Student: The target is a MazG-like family protein from Clostridiaceae, possibly a single domain of it: MFSSDELNILDNIKLIENYKAFLLSSVADLFTSMAKGNKSSTDEIIDELSEIIILSYMLGRRLGISFSEIDDKIVKKLKLGLLKEETDTQYQDCAKLISYIKEGREV

The starting minibinder is: MTMKELIEKQKGKIAELKELKKEVKEENPPDDKEAQEQIKQIDIALAVTELALAIAEKNLAAQ

This is the structural model for those sequences.
């Protein structure tokens, strides 16, 4: 017989394994949609990308990582990307995403 | 969604991708550059989906 704490730990482990499987499935769905060419819709791509993003945050939360810790690391990685020699397109995309994240956090 | 449901979804996706690959091959000449690129992308999607299936089956077996 498991204690209440042991059942919570086992439930968390199961949830972590489920999030990992769902995350990979969402990536597979994205690759499938992109392989269809013009037979896939923008709405399908948005659904798949959003699921990947959601599952990444939810998995992080189950691992004890806060949403803000993930966002802070994203901005740090993007800033490092600005310092590298990259194409003008890649540079502009990094800068735009940094600005978007900072505006989204100013409620 | 359960691991059993995820496994069945992934098996269905594999069948769909194999059928799509067959259709692309039948509907296009073998030297069509766009069709060959699409076949390559289908093969990549198949590989990712088969990996996802293997991981889901491992998770189910661990339950």
């Amino acid at each position: 017989m498991f204690s209440s704490d042991e059942l919570n730990i086992l439930d968390n482990i199961k949830l972590i394994e489920n999030y990992k499987a769902f995350l990979l499935s969402s990536v597979a769905d994205l690759f499938t949609s992109m392989a269809k060419g013009n037979k896939s819709s923008t709405d399908e791509i948005i659904d798949e990308l959003s699921e990947i993003i959601i599952l990444s945050y939810m998995l992080g939360r189950r691992l004890g990582i806060s949403f803000s810790e993930i966002d802070d690391k994203i901005v740090k990685k993007l800033k490092l990307g600005l310092l590298k020699e990259e194409t003008d397109t890649q540079y502009q995309d990094c800068a735009k995403l940094i600005s978007y994240i900072k505006e989204g956090r100013e409620v | 969604m359960t691991m059993k449901e995820l496994i069945e979804k992934q098996k269905g996706k594999i069948a769909e991708l194999k059928e799509l690959k067959k259709e692309v091959k039948e509907e296009n000449p073998p030297d069509d550059k766009e069709a060959q690129e699409q076949i390559k992308q289908i093969d990549i999607a198949l590989a990712v989906t088969e990996l996802a299936l293997a991981i889901a089956e491992k998770n189910l077996a661990a339950q």

How does it sit?

Tutor: Every structure and outcome here is computed, and none rests on a binding measurement. The binder lays two helices against a helical face of the target. The first packs on target Ala21, Phe22, Ser25 and Thr32 and forms salt bridges with Asp29 and Lys36. The second covers target Leu24, Val27, Ala28, Phe31 and Ala35. Each mutant is compared with the template, the best design so far, and mutations always refer to the binder.

Student: What does A52L do?

Tutor: Predicted affinity is lower. Binder Ala52, in the second helix, packs on target Leu24, whereas the leucine mutant cannot be placed reliably. Probably the helices lie too close there for a larger side chain.

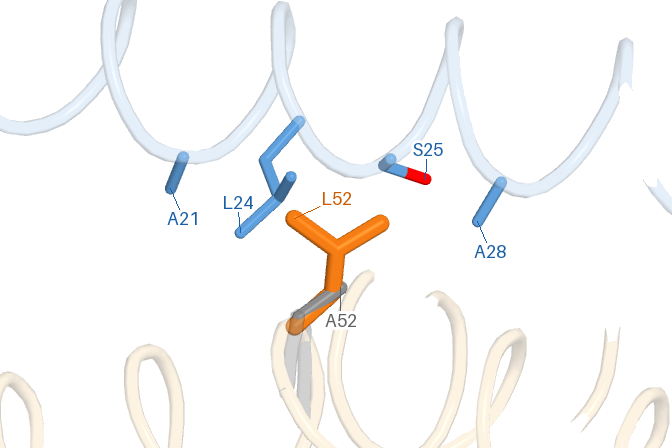
A52L laid onto the template's pose near target Ala21, Leu24, Ser25 and Ala28, with the old side chain gray, the new orange and target residues blue. Only one of the repeated predictions is pictured each time, with dashes for its possible hydrogen bonds; only those that persist from model to model count as bonds in the text.

Student: And M3H/V48Q?

Tutor: The pair lowers predicted affinity. Binder Met3 packs on target Asn18, Ala21 and Phe22, and binder Val48 on target Val27, Ala28 and Phe31. The mutant has no dependable binding mode. Both mutations put polar groups against largely nonpolar surface, so either could be responsible.

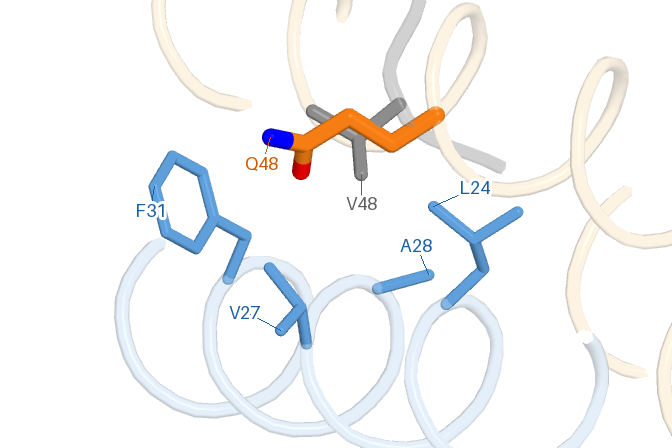
V48Q with target Leu24, Val27, Ala28 and Phe31.

Student: What about Q10K/T49N?

Tutor: Predicted affinity is much higher, and this becomes the template. Binder Gln10, in the first helix, only grazes target Ser25. Lys10 packs on that serine, donates hydrogen bonds to it, including its backbone, and forms a salt bridge with target Asp29. In the second helix, Thr49 just brushes target Ala28 and Thr32, while Asn49 packs on the former and hydrogen-bonds to the latter. These gains seem to outweigh lost packing of binder Lys13 on target Thr32 and binder Val48 on target Val27, though neither mutation can be credited alone.

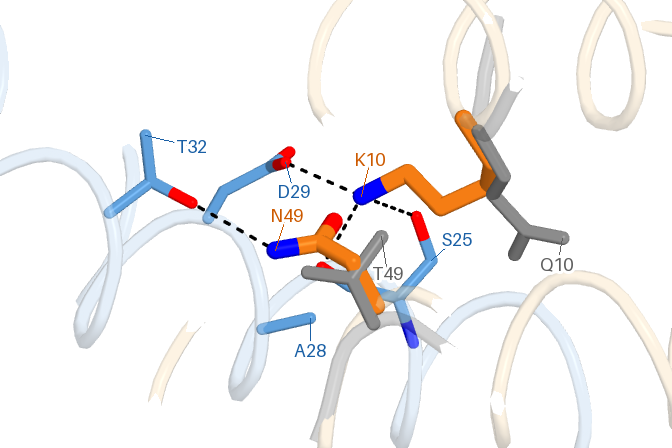
Q10K/T49N with target Ser25, Ala28, Asp29 and Thr32.

Student: How does K10Y/N49S fare?

Tutor: Its predicted affinity is much lower, and its placement is uncertain. Tyrosine lacks the charge to pair with target Asp29, and serine may be too short to reach target Thr32.

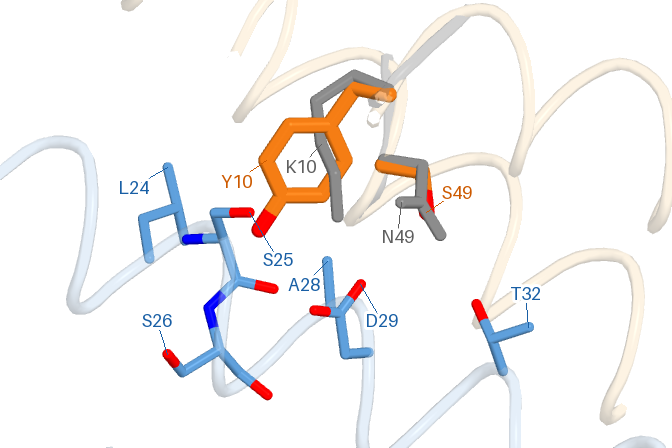
K10Y/N49S laid onto the template's pose near target Ser25, Ala28, Asp29 and Thr32.

Student: What happens with I7V?

Tutor: Predicted affinity is about the same, so the template stays. Neither side chain at this first-helix position keeps contact with the target. Binder Met3 loses its packing on target Phe22, with no evident cost.

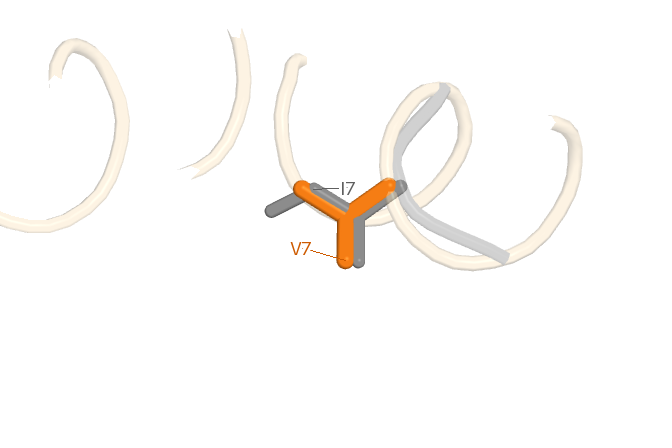
I7V, with no target residue near enough to draw.

Student: And A47G?

Tutor: It gives higher predicted affinity and joins the template. Neither alanine nor glycine here touches the target steadily, and glycine usually destabilizes a helix, so the contacts leave this gain unexplained.

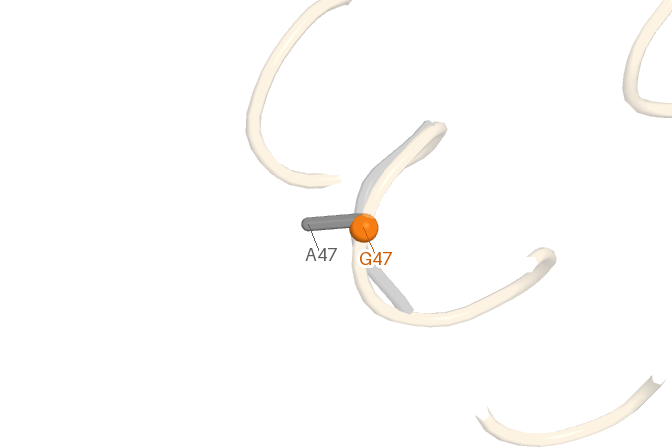
A47G, with no target residue close enough to show.

Student: What does E23P/Q38L do?

Tutor: Predicted affinity ends up far lower. Binder Glu23 forms a salt bridge with target Lys39, which proline cannot, and proline may also distort the first helix. Binder Gln38 hydrogen-bonds to the backbone of target Ala35, whereas leucine's nonpolar side chain merely skims that residue. Binder Gln41 loses its packing there too. The blame could lie with either mutation or both.

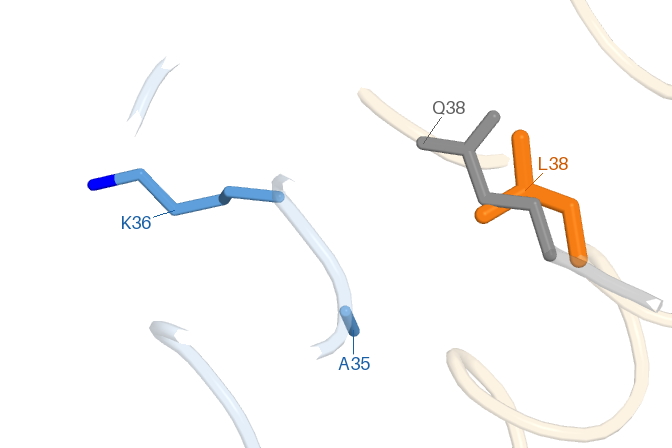
Q38L with target Ala35 and Lys36.

Student: How about Q38H/N59T?

Tutor: Predicted affinity is essentially unchanged, and the template stands. Binder His38 preserves the backbone hydrogen bond to target Ala35. Near the second helix's far end, Asn59 hydrogen-bonds to the backbone of target Glu17, while Thr59 packs on that residue instead. Binder Gln63 gains contacts with target Lys14 and Asn18, but binder Gln41 stops packing on target Ala35. The gains and losses may cancel.

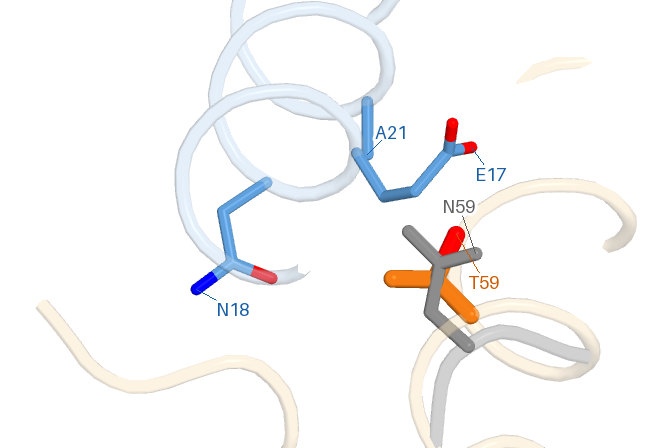
N59T with target Glu17, Asn18 and Ala21.

Student: And K10H/A45F?

Tutor: Much lower predicted affinity, with no trustworthy model of the complex. Histidine is shorter than lysine and mostly neutral, so it is a poor partner for target Asp29. Binder Ala45 packs on target Phe31, where a second ring may not fit. The two effects cannot be separated.

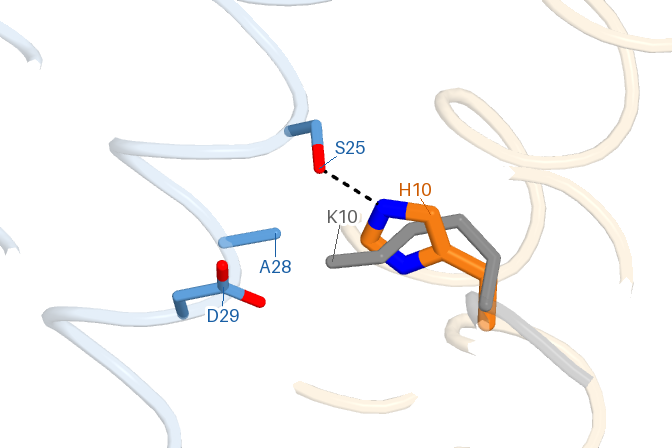
K10H with target Ser25, Ala28 and Asp29.

Student: What about A52M?

Tutor: Predicted affinity is far lower. Alanine's packing on target Leu24 gives way to an uncertain pose. Methionine is flexible as well as hydrophobic, which suggests that the trouble here is sheer size.

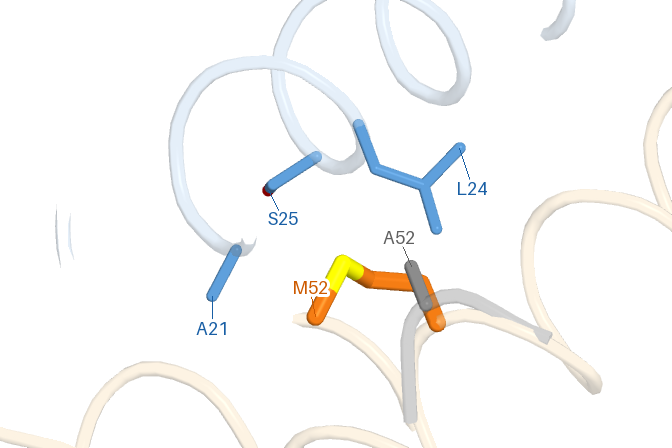
A52M with target Ala21, Leu24 and Ser25.

Student: And K10H/A52L?

Tutor: This mutant also has much lower predicted affinity, and it fails to settle on the target. It removes the lysine serving target Ser25 and Asp29 and probably crowds target Leu24. A52L is unfavorable alone, so the histidine's share is unknown.

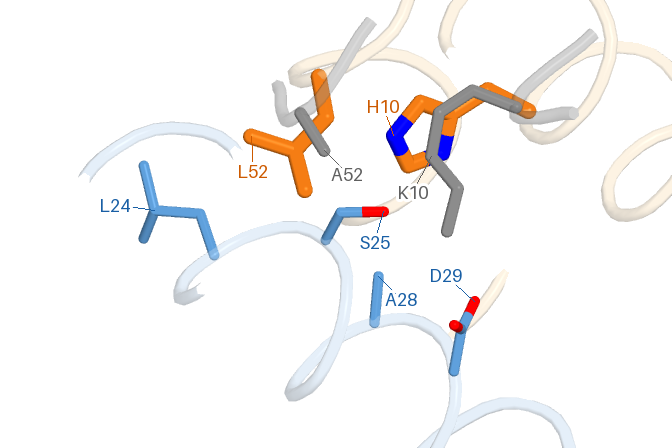
K10H/A52L with target Leu24, Ser25, Ala28 and Asp29.

Student: What does A45T do?

Tutor: It sends predicted affinity far lower, leaving no reliable pose. Threonine adds only a methyl and a hydroxyl, but branches right beside the backbone. The fit of binder Ala45 against target Phe31 apparently leaves little spare room.

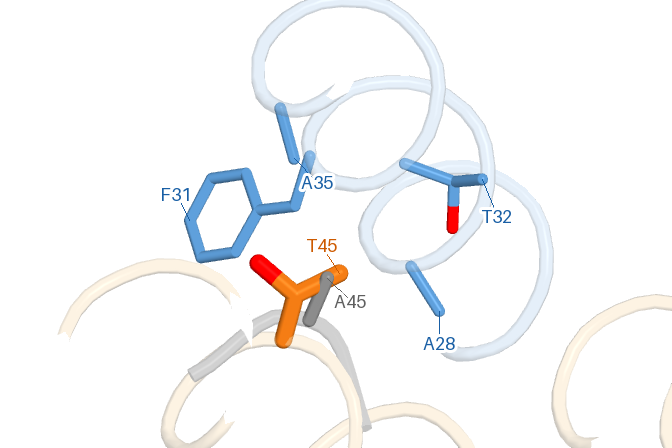
A45T with target Ala28, Phe31, Thr32 and Ala35.

Student: How does V48L fare?

Tutor: Predicted affinity is higher, and Leu48 enters the template. Like valine, it packs on target Ala28 and Phe31. Binder Leu6 stops packing on target Ser25, and binder Asn49 on target Ala28. Leucine may fill this nonpolar patch better, and it favors helices more than valine, but no new contact accounts for the gain.

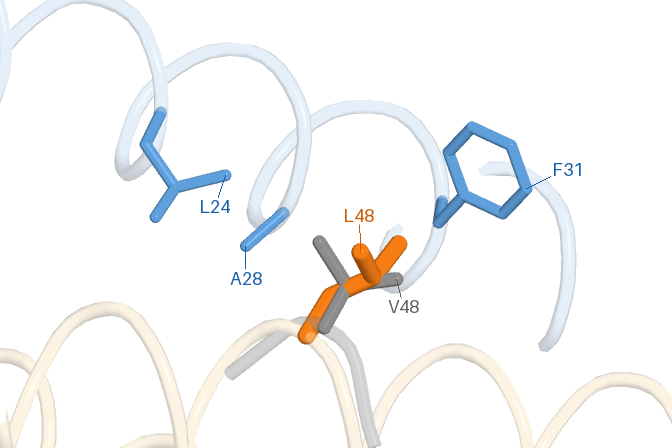
V48L with target Leu24, Ala28 and Phe31.

Student: And E34G?

Tutor: Predicted affinity hardly moves, so Glu34 stays. This position, early in the second helix, makes no lasting contact with the target as either glutamate or glycine.

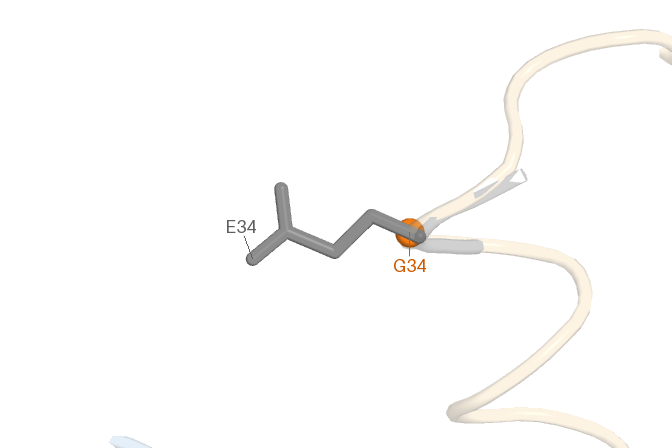
E34G, with no target residue within drawing range.

Student: What about A45R/A52I?

Tutor: Here predicted affinity is much lower, and the binder has no convincing placement. Binder Ala45 rests on target Phe31, and binder Ala52 now on target Leu24 and Ser25. Both replacements add bulk at seemingly tight spots, and arginine also brings charge.

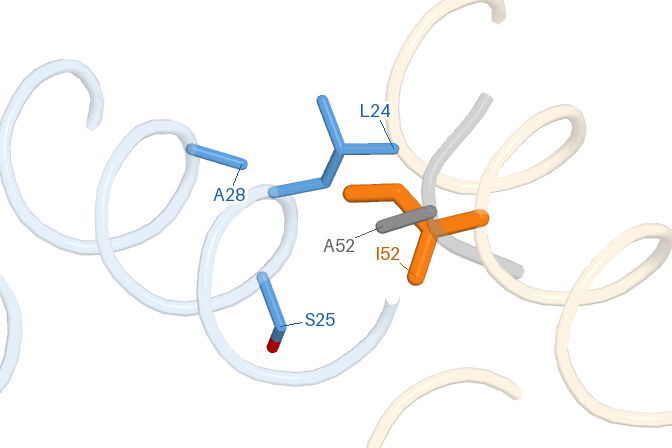
A52I with target Leu24, Ser25 and Ala28.

Student: What happens with I42Q?

Tutor: Predicted affinity is lower. Binder Ile42, in the second helix, scarcely reaches target Ala35, while glutamine packs on it and hydrogen-bonds to its backbone. Binder Leu6 also regains target Ser25. The contacts therefore don't explain the loss; perhaps isoleucine supports the binder's own fold.

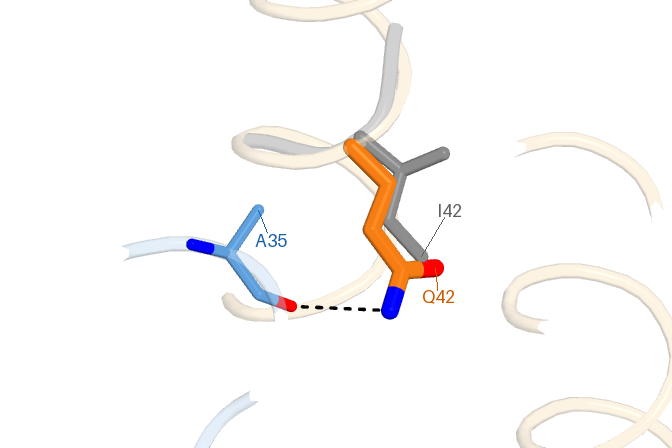
I42Q with target Ala35.

Student: And I55V/N59T?

Tutor: The pair has higher predicted affinity and is carried forward. Binder Ile55 packs on target Ala21 in the template, while the smaller valine packs on both Ala21 and Leu24. Thr59 again trades the backbone hydrogen bond to target Glu17 for packing. Binder Leu6 returns to target Ser25, and binder Gln63 hydrogen-bonds to target Asn18. The helix may sit more snugly, but neither mutation appears alone, so the credit belongs to the pair.

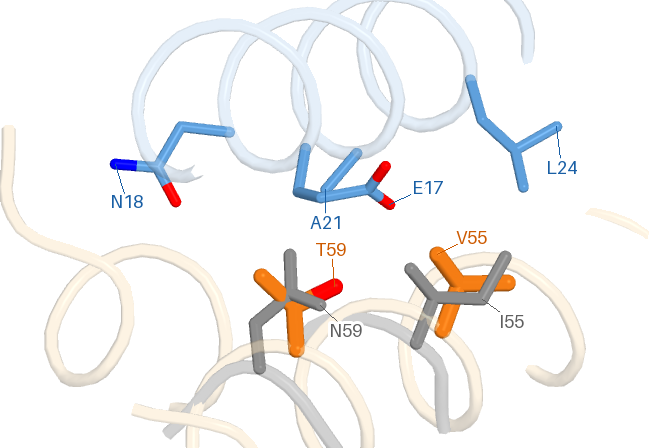
I55V/N59T with target Glu17, Asn18, Ala21 and Leu24.

Student: Which design is best overall?

Tutor: That last mutant, carrying Q10K/A47G/V48L/T49N/I55V/N59T. Its modelled interface is confident, and its predicted affinity is much higher than at the start.

Its sequence is: MTMKELIEKKKGKIAELKELKKEVKEENPPDDKEAQEQIKQIDIALGLNELALAVAEKTLAAQ

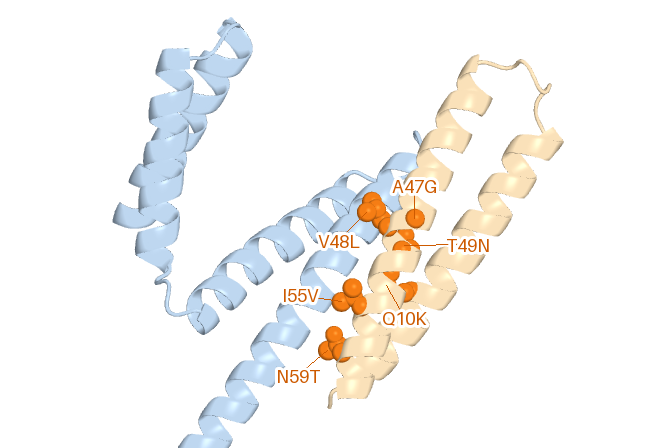
The final complex, with the target pale blue, the binder pale orange and side chains that differ from the start as orange spheres.

Student: So what does this target want from a binder?

Tutor: The predictions favor a closely fitted nonpolar strip flanked by polar contacts. On the binder, that means alanine at 45 against target Phe31, alanine at 52 against target Leu24, and leucine at 48 over target Ala28 and Phe31. Binder Met3 and Leu6 cover target Ala21 and Phe22.

They also favor two pairs: binder Lys10 with Asn49, supplying a positive charge for target Asp29 and hydrogen bonds for target Ser25 and Thr32, and the compact binder Val55 with Thr59, toward target Leu24, Ala21 and Glu17. A hydrogen-bond donor at binder position 38 appears to suit the backbone of target Ala35. Gly47 is favored for unclear reasons.

The clearest thing to avoid is extra bulk at binder positions 45 and 52. Glutamine at 42 is disfavored despite its added contacts. Replacing Lys10, polar residues at 3 and 48, and Pro23 with Leu38 also look risky, though that evidence comes only from double mutants.